A minibinder against a Streptomyces DUF3710 domain-containing protein

The surface covered by the binder takes in the edge of a target β-strand, a neighbouring sheet face with both hydrophobic and polar side chains, one side of a helix and part of the C-terminal tail. The binder is a 66-residue miniprotein. All structures here are models, and every reported shift in binding is a computed prediction that no experiment has checked.

Target sequence: MVSLVDLGGLLVPTGPGVKMELMTSRDGSLAAVTVIRGRTAIQLQAFRVLPDTSWATVREQLARSIRRHGGSVEERVGRAGAELQAVVRIQGPPGKDRQTVRVLGSDGPGRLLRGFVTGVGAAPDSEEEWPYDTFQGTVVRTSSAPRRTDTLIVLRPPQQGA

Starting binder sequence: MEGFKRIAVEFKKDKDGNPYVKLTEKSYEEAKKDKSPSSYFFLLFLLLDQLNPKFSFFSSFFSKKD

This is the structural model for those sequences.
């Protein structure tokens, strides 16, 4: 049975064998949630966005940045729409300075959900479906009050005793 | 990298069966020493966020300047 965990700005699927972790930004705000199952993880973030910001524009900017930093990236269409399949260069010793990543994104009214998949499930030929299940089952909950700039949708810890 | 933290979220029950949420905080420095898969993913995602200068406008949304 899959449950939705209420993190304020996101409702995130979880279930047996799944670990959940929140990550802070530099100012202490809860900026992201990572869902881990086995040797695969997906990190989710959501944003309130102005009309000229979309998954397409963010995806193109990320792909250029990956290539600029010595990685490789392929655009493809997956179960959740357009996605990036990449090998990114990271700081590390020779042989451990690369990492396979898949980046998912979804537009909604005034919002953008982004998922970074890594680990075994990010391999180009992986058949693992649970990261897509998690991404597509995540609900973005945001205020209808618009802002003058793109903003992160901040999360909160789940409530005890719910 | 300093200031970034990971908060593990566990849904548990006490001896009497009452549900509660256990939050365990780990710093970046603690994650570097830990060899668990969750610490590995935390450090990796932190590095991935740093590779995209255009994501800095998403990261700068954590500040009040933008």
């Amino acid at each position: 049975m899959v449950s939705l965990v209420d993190l304020g700005g996101l409702l995130v699927p979880t279930g047996p064998g799944v670990k959940m972790e929140l990550m802070t930004s530099r100012d202490g705000s809860l900026a992201a949630v990572t869902v881990i199952r086995g040797r695969t993880a997906i990190q989710l973030q959501a944003f309130r966005v102005l009309p000229d910001t979309s998954w397409a524009t963010v995806r193109e900017q990320l792909a250029r940045s990956i290539r600029r930093h010595g990685g490789s990236v392929e655009e493809r269409v997956g179960r959740a729409g357009a996605e990036l399949q990449a090998v990114v260069r990271i700081q590390g010793p020779p042989g451990k300075d690369r990492q396979t990543v898949r980046v998912l994104g979804s537009d909604g009214p005034g919002r953008l959900l982004r998922g970074f998949v890594t680990g075994v499930g990010a391999a180009p030929d992986s058949e693992e479906e649970w990261p897509y299940d998690t991404f597509q089952g995540t609900v973005v909950r945001t205020s209808s009050a618009p802002r003058r700039t793109d903003t992160l949708i901040v999360l909160r810890p789940p409530q005890q005793g719910a | 990298m300093e200031g970034f933290k990971r908060i593990a979220v566990e849904f548990k029950k006490d001896k009497d069966g009452n549900p509660y949420v256990k939050l365990t905080e780990k710093s970046y420095e603690e994650a570097k020493k830990d060899k668990s898969p969750s610490s590995y993913f935390f450090l990796l995602f932190l590095l991935l966020d740093q590779l995209n200068p255009k994501f800095s406008f998403f990261s700068s949304f954590f500040s009040k300047k933008d």

In the starting model, the binder's first strand pairs with target M20, L22 and T24 through backbone hydrogen bonds, while its second helix lays F41, L44, F45 and L48 against the sheet. Edits always refer to the binder. Each mutant is compared with the parent sequence, meaning the best design up to that point.

Mutant 1. V21I/F57A/D66E. Binder V21, in the second strand, rests against target Q160 and hydrogen-bonds to it through the backbone; loop residues F57 and D66 have no lasting hold on the target. The mutant scores about level with the parent sequence, which is kept. I21 spreads along target P158, Q159 and Q160 but lacks the hydrogen bond, perhaps an even trade. A57 only grazes the target and E66 stays free.

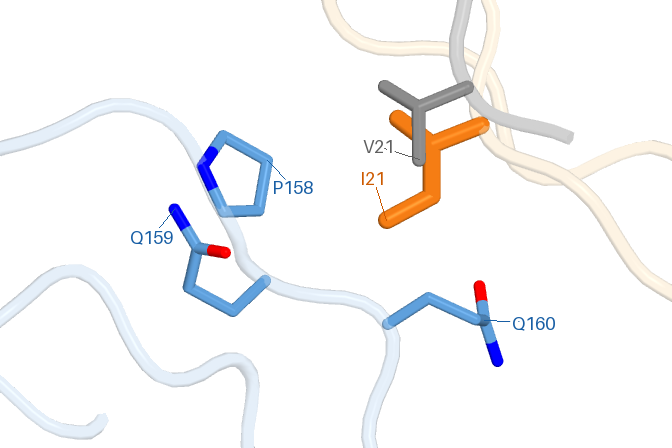
V21I beside target P158, Q159 and Q160, with the old side chain gray, the new one orange and target residues blue. Throughout, dashed lines are the polar contacts of just the one model drawn; only those that persist from model to model count as bonds in the text.

Mutant 2. L44V. Binder L44, in the second helix, lies against target I90, Q99 and T118. The modelled interface is essentially unchanged, and the edit is not kept. The shorter valine retains only target Q99, while the backbone of binder E2 picks up a hydrogen bond to target R26. Leucine's full reach appears dispensable here.

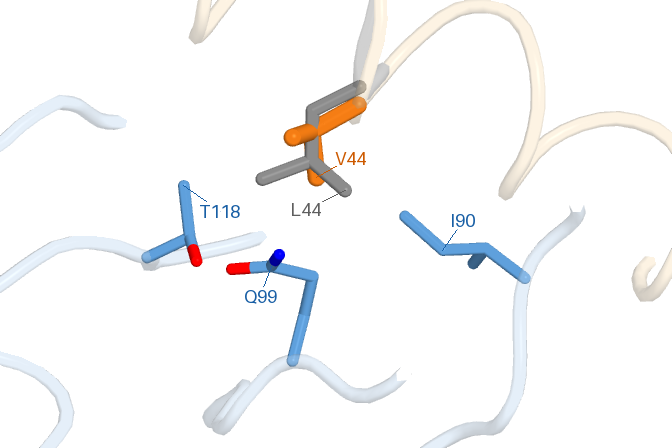
L44V with target I90, Q99 and T118.

Mutant 3. F58Y/F62A. Neither of these binder loop phenylalanines engages the target consistently. The result is a near tie, so the parent sequence stays. Y58 leans on target M23 and hydrogen-bonds to target Q43, as its added hydroxyl allows, and A62 makes no contact. New contacts evidently do not guarantee a predicted gain.

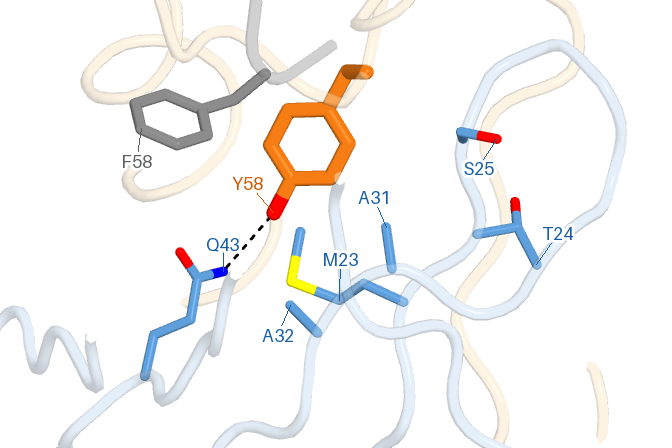
F58Y, with the old binder overlaid on the new pose, near target M23, S25 and Q43.

Mutant 4. V9L/K54D. Binder V9 pairs its backbone with target M20 and fits its side chain among target M20, L22 and P158; K54, in a loop, just brushes target Q61. This mutant scores below the parent sequence and is dropped. Its placement on the target is too uncertain to assign contacts. Leucine is longer and less suited to a strand than valine and may disturb the pairing, but the charge reversal at position 54 could also be responsible.

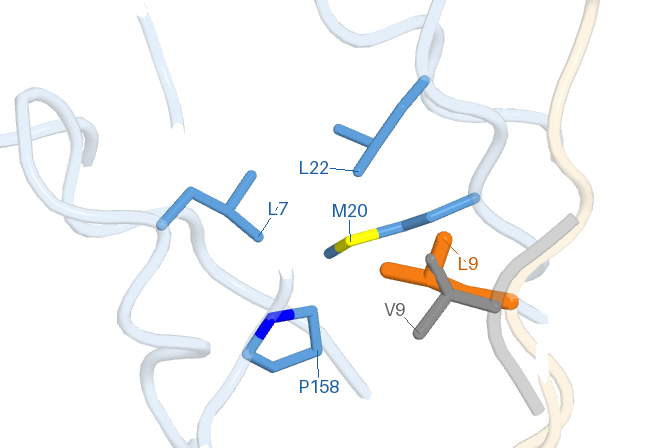
V9L with target L7, M20, L22 and P158.

Mutant 5. N52L/F61Y/D66N. Binder N52, just past the second helix, has a faint contact with target L62, while F61 and D66 have no regular partners. The modelled interface neither improves nor deteriorates appreciably, and no edit is retained. L52 settles against target L62 and F116, a reasonable hydrophobic match that brings no net benefit in this combination. Y61 and N66 remain unengaged.

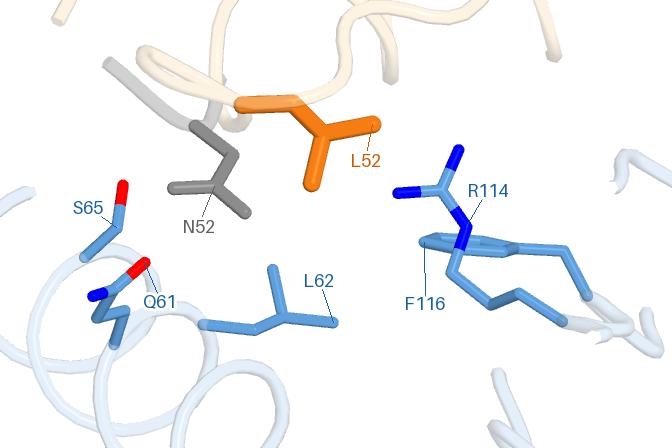
N52L near target L62, S65 and F116.

Mutant 6. F4N/Y40T/F42D. Binder F4 lies over target S25 and R26. In the second helix, Y40 hydrogen-bonds to target Q99 and F42 covers target M23. The modelled interface deteriorates, and the parent sequence stands. N4 and D42 only skim their former partners, T40 loses the target, and binder F41 slips off target I36 and T40. Binder R6 and F55 gain contacts with target M23 and L112, respectively. Trading aromatic rings for small polar groups probably costs buried surface, though the loss cannot be pinned on one edit.

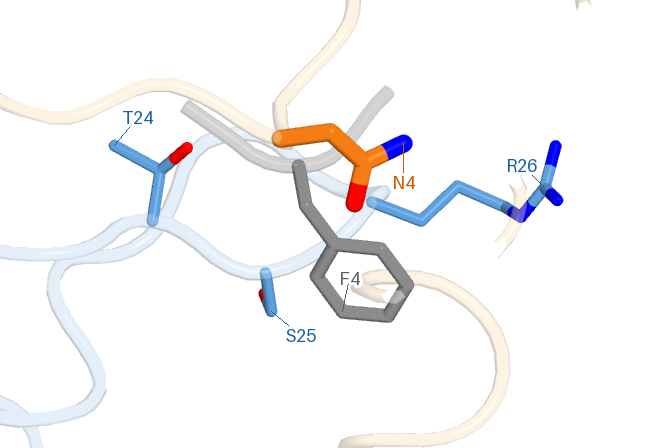
F4N with target T24, S25 and R26.

Mutant 7. D49N. Binder D49, in the second helix, sits at the fringe of target Q45 and R114. The mutant scores above the parent sequence and takes its place. N49 hydrogen-bonds to target Q43, Q45 and R114, and farther along the binder K54 meets target T53 and F55 meets target L112. Aspartate might seem the natural partner for arginine, but an amide can both donate and accept hydrogen bonds and is cheaper to bury, which likely suits this glutamine-rich patch.

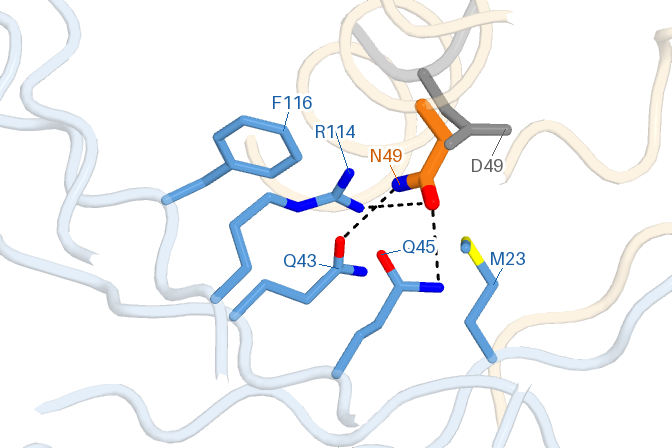
D49N with target Q43, Q45 and R114.

Mutant 8. L51W/F55Q. Binder L51, late in the second helix, touches target H69 and makes a backbone hydrogen bond to target S65. Binder F55 nestles among target F47, V49, V58 and L112. The pair scores far below the parent sequence and is discarded. The binder shifts: W51 keeps only the backbone bond, Q55 merely grazes target Q61, and binder F41 and L44 lose contacts. Glutamine is probably a poor filler for the hydrophobic pocket, and the bulk of tryptophan may add to the displacement.

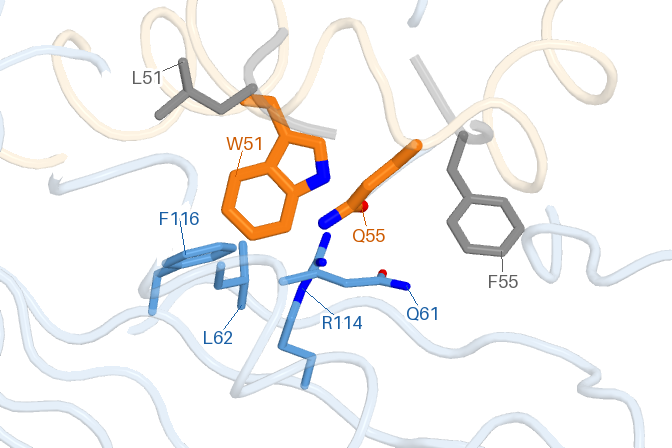
F55Q and L51W, with the old binder overlaid on the new pose, near target Q61, L62, R114 and F116.

Mutant 9. F41E. Binder F41, in the second helix, spans target I36, T40, A41 and T118. The modelled interface deteriorates sharply, so phenylalanine stays. E41 reaches only target T118, and binder F45 loses target I42. This lone edit shows that the position matters, most likely because a charged carboxylate cannot replace a broad ring on a largely nonpolar patch.

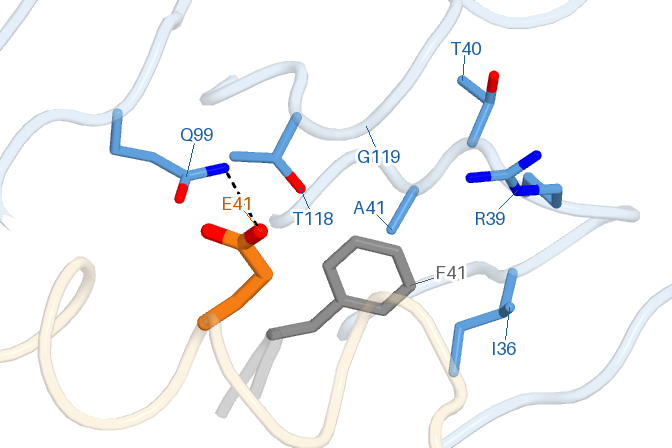
F41E with target I36, T40, A41 and T118.

Mutant 10. G3W/R6K/L46Y. Binder G3 hovers near target T24, S25 and R26; R6, in the first strand, forms a salt bridge with target E21; and helix residue L46 touches target M23. The mutant falls far below the parent sequence and is set aside. W3 lies on target R26 while binder F4 loses that contact, K6 preserves the salt bridge, and Y46 leaves target M23. Binder L51 gains target V88, but V21 loses target Q160 and N49 its bond to target Q45. The larger side chains at positions 3 and 46 are plausible causes, though neither is tested alone.

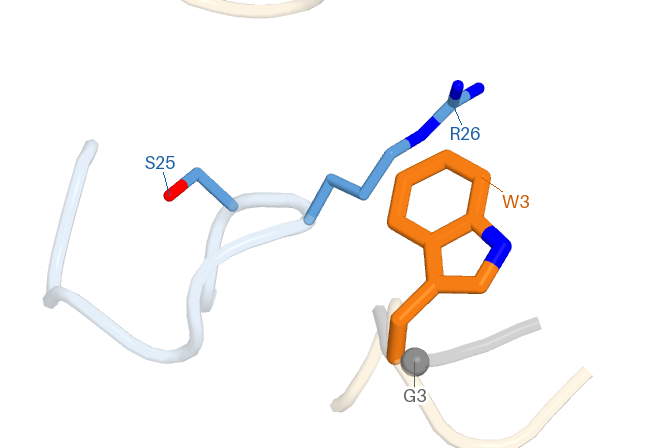
G3W with target S25 and R26.

Mutant 11. G3H/I7H/F58V. Binder G3 is in slight contact with target T24, S25 and R26, I7 pairs its backbone with target L22, and F58 brushes target R26. The mutant scores much lower than the parent sequence, which is retained. No reliable binding arrangement emerges, so any explanation is tentative. Histidine may unsettle the strand pairing at position 7, or position 3 may need the flexibility of glycine.

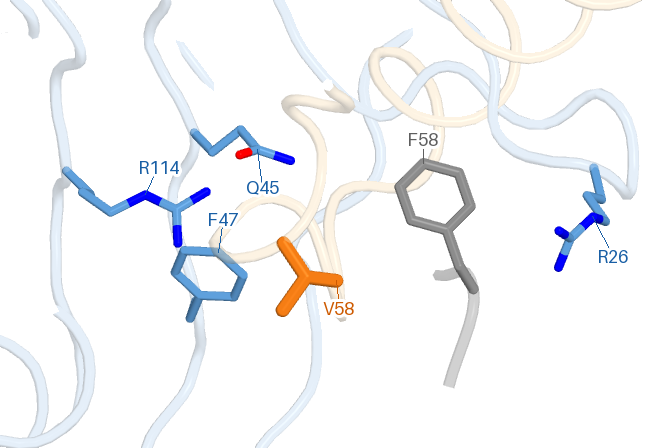
F58V, with the mutant overlaid on the earlier design's pose, near target R26, Q45, F47 and R114.

Mutant 12. Y40K/F57I. In the current parent sequence, binder Y40 has no persistent target partner and F57 only skims target L152. The modelled interface improves, and both edits are carried forward. I57 lies against target M23 and S25, binder L23 gains target P157, and K40 stays free. Isoleucine may fit beside the target strand better than a flat ring does, although an indirect contribution from K40 cannot be excluded.

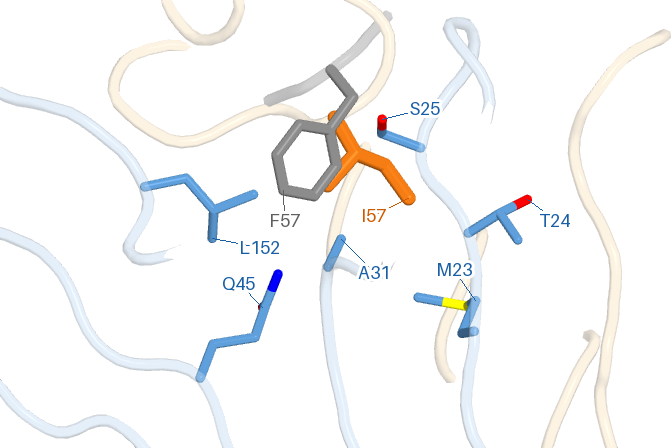
F57I near target M23, S25 and L152.

Mutant 13. D66S. The binder's last residue, D66, now touches target T149. The mutant scores on a par with the parent sequence and is not adopted. S66 makes no lasting contact, and binder L23 loses target P157. Glutamate and asparagine here also appeared in neutral mutants, suggesting that the chain end contributes little.

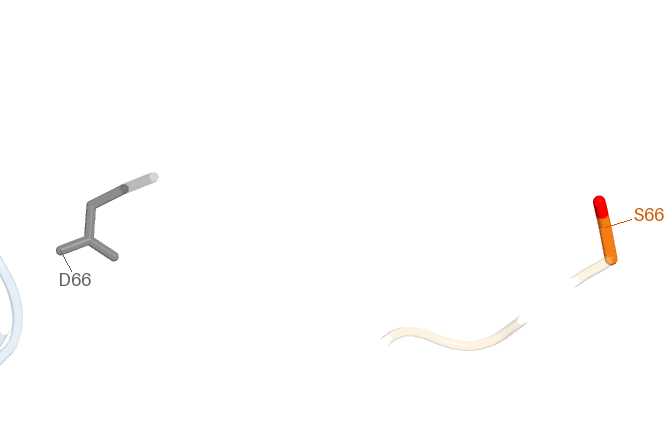
D66S, with the old binder overlaid on the new pose and no target residue close enough to draw.

Mutant 14. F61Y. Binder F61 lies in the C-terminal loop without a stable target contact. The modelled interface holds steady, leaving the parent sequence as it is. Y61 is likewise unengaged, so its hydroxyl seems to find no target partner.

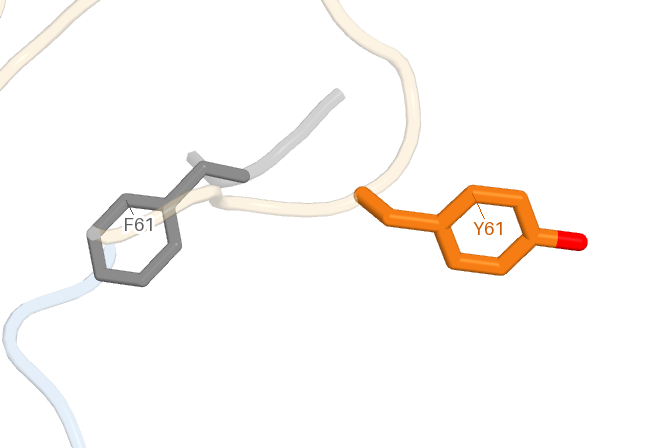
F61Y, with the old binder overlaid on the new pose and no target residue near enough to show.

Mutant 15. F4H/L46K. Binder F4 covers target S25 and R26, and L46 rests on target M23. Together the edits score below the parent sequence and are dropped. H4 keeps the ring's contacts and adds a hydrogen bond to the backbone of target T24, whereas K46 lets go of target M23. Losing hydrophobic cover on that methionine is the likelier cause, and tyrosine at 46 lost it too, but histidine may share the cost.

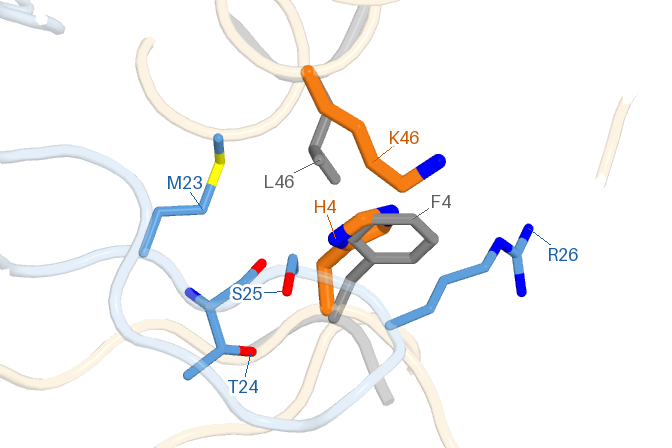
F4H and L46K with target M23, T24, S25 and R26.

Mutant 16. Y20K/A31N/F61Y. Binder Y20, in the second strand, grazes target Q160; A31, in the first helix, and F61 have no regular target contact. This combination scores above the parent sequence and replaces it. K20 still only grazes target Q160, N31 and Y61 stay free, and binder K54 loses a hydrogen bond to target T53, so the contacts do not explain the gain. Since F61Y alone was neutral, the other edits or the combination may be acting through the binder's own fold.

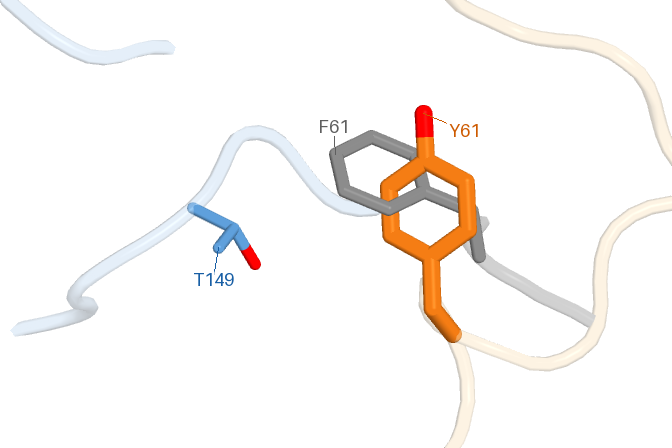
F61Y near target T149.

Mutant 17. V9I/L51K/F55E. Binder V9 pairs with target M20 and touches target L22 and P158. Binder L51 meets target S65 and H69, and F55 sits among target F47, V49, V58, L112 and D150. The modelled interface deteriorates severely, and the edits are rejected. I9 keeps all of valine's contacts, but K51 and E55 detach. The binder moves, with its K26 forming a salt bridge to target E21 and its F11, P19 and F41 shedding contacts. The new charges are the probable cause, particularly glutamate at a hydrophobic pocket bordered by an aspartate.

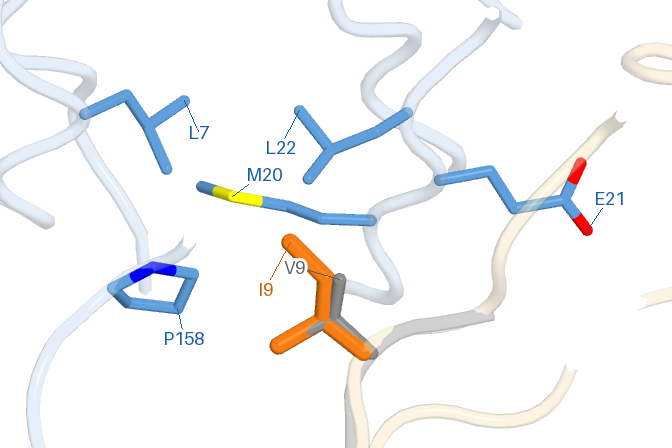
V9I with target L7, M20, L22 and P158.

Mutant 18. R6K/L48K/I57V. Binder R6 forms a salt bridge with target E21, helix residue L48 lies against target V88, V101 and F116, and I57 touches target S25. The mutant scores far below the parent sequence, which remains in place. The model cannot position this binder with any certainty. Lysine at 6 kept the salt bridge in mutant 10 and I57V is conservative, so a charge at the hydrophobic site of L48 is the leading suspect, though unproven.

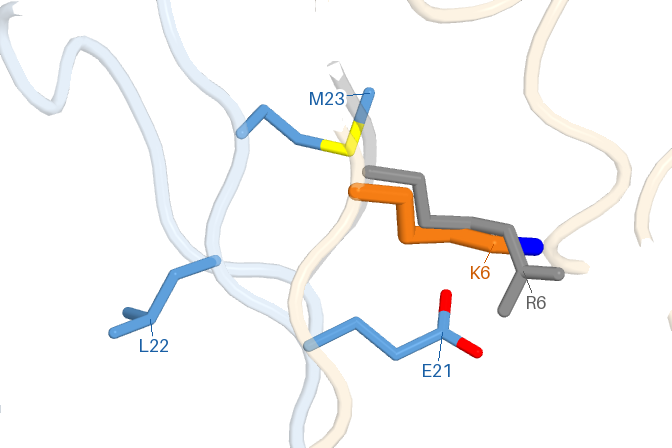
R6K with target E21, L22 and M23.

The best design overall is mutant 16, which carries Y20K/A31N/Y40K/D49N/F57I/F61Y relative to the start. It scores far above the starting binder, and its interface is predicted with confidence.

Final binder sequence: MEGFKRIAVEFKKDKDGNPKVKLTEKSYEENKKDKSPSSKFFLLFLLLNQLNPKFSIFSSYFSKKD

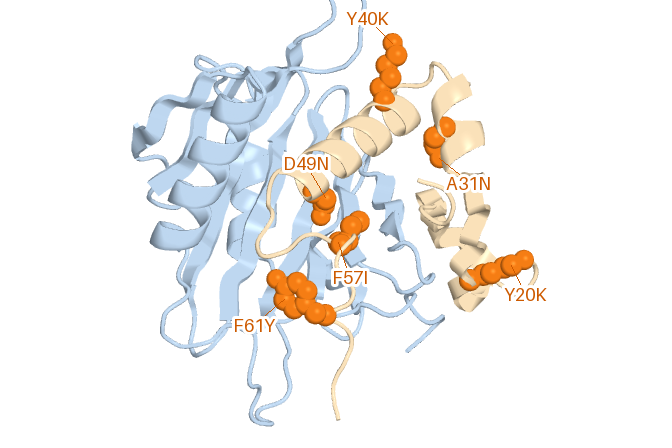
The final complex, with the target pale blue, the binder pale orange and side chains that differ from the start as orange spheres.

The predictions favor a binder that pairs a strand with target M20, L22 and T24, using β-branched hydrophobic residues at binder positions 7 and 9 and a positive side chain at 6 facing target E21. On the sheet, they favor an aromatic ring at binder 41 over target I36, A41 and T118, with F45 and L48 continuing the hydrophobic face toward target F116, V88 and V101. A neutral amide at binder 49 suits target Q43, Q45 and R114. Single edits support the choices at 41 and 49; the rest is inferred from combined edits and modelled contacts.

The favored design also keeps leucine at binder 51 against the target helix, phenylalanine at 55 among target F47, V49, V58 and L112, and nonpolar side chains at 4, 42, 46 and 57 along target M23 to R26. Binder 44 tolerates valine, and 66 seems permissive. The predictions argue against a negative charge at binder 41 and, less directly, against charges at 48, 51 or 55, polar replacements that uncover target M23, and large side chains in place of G3.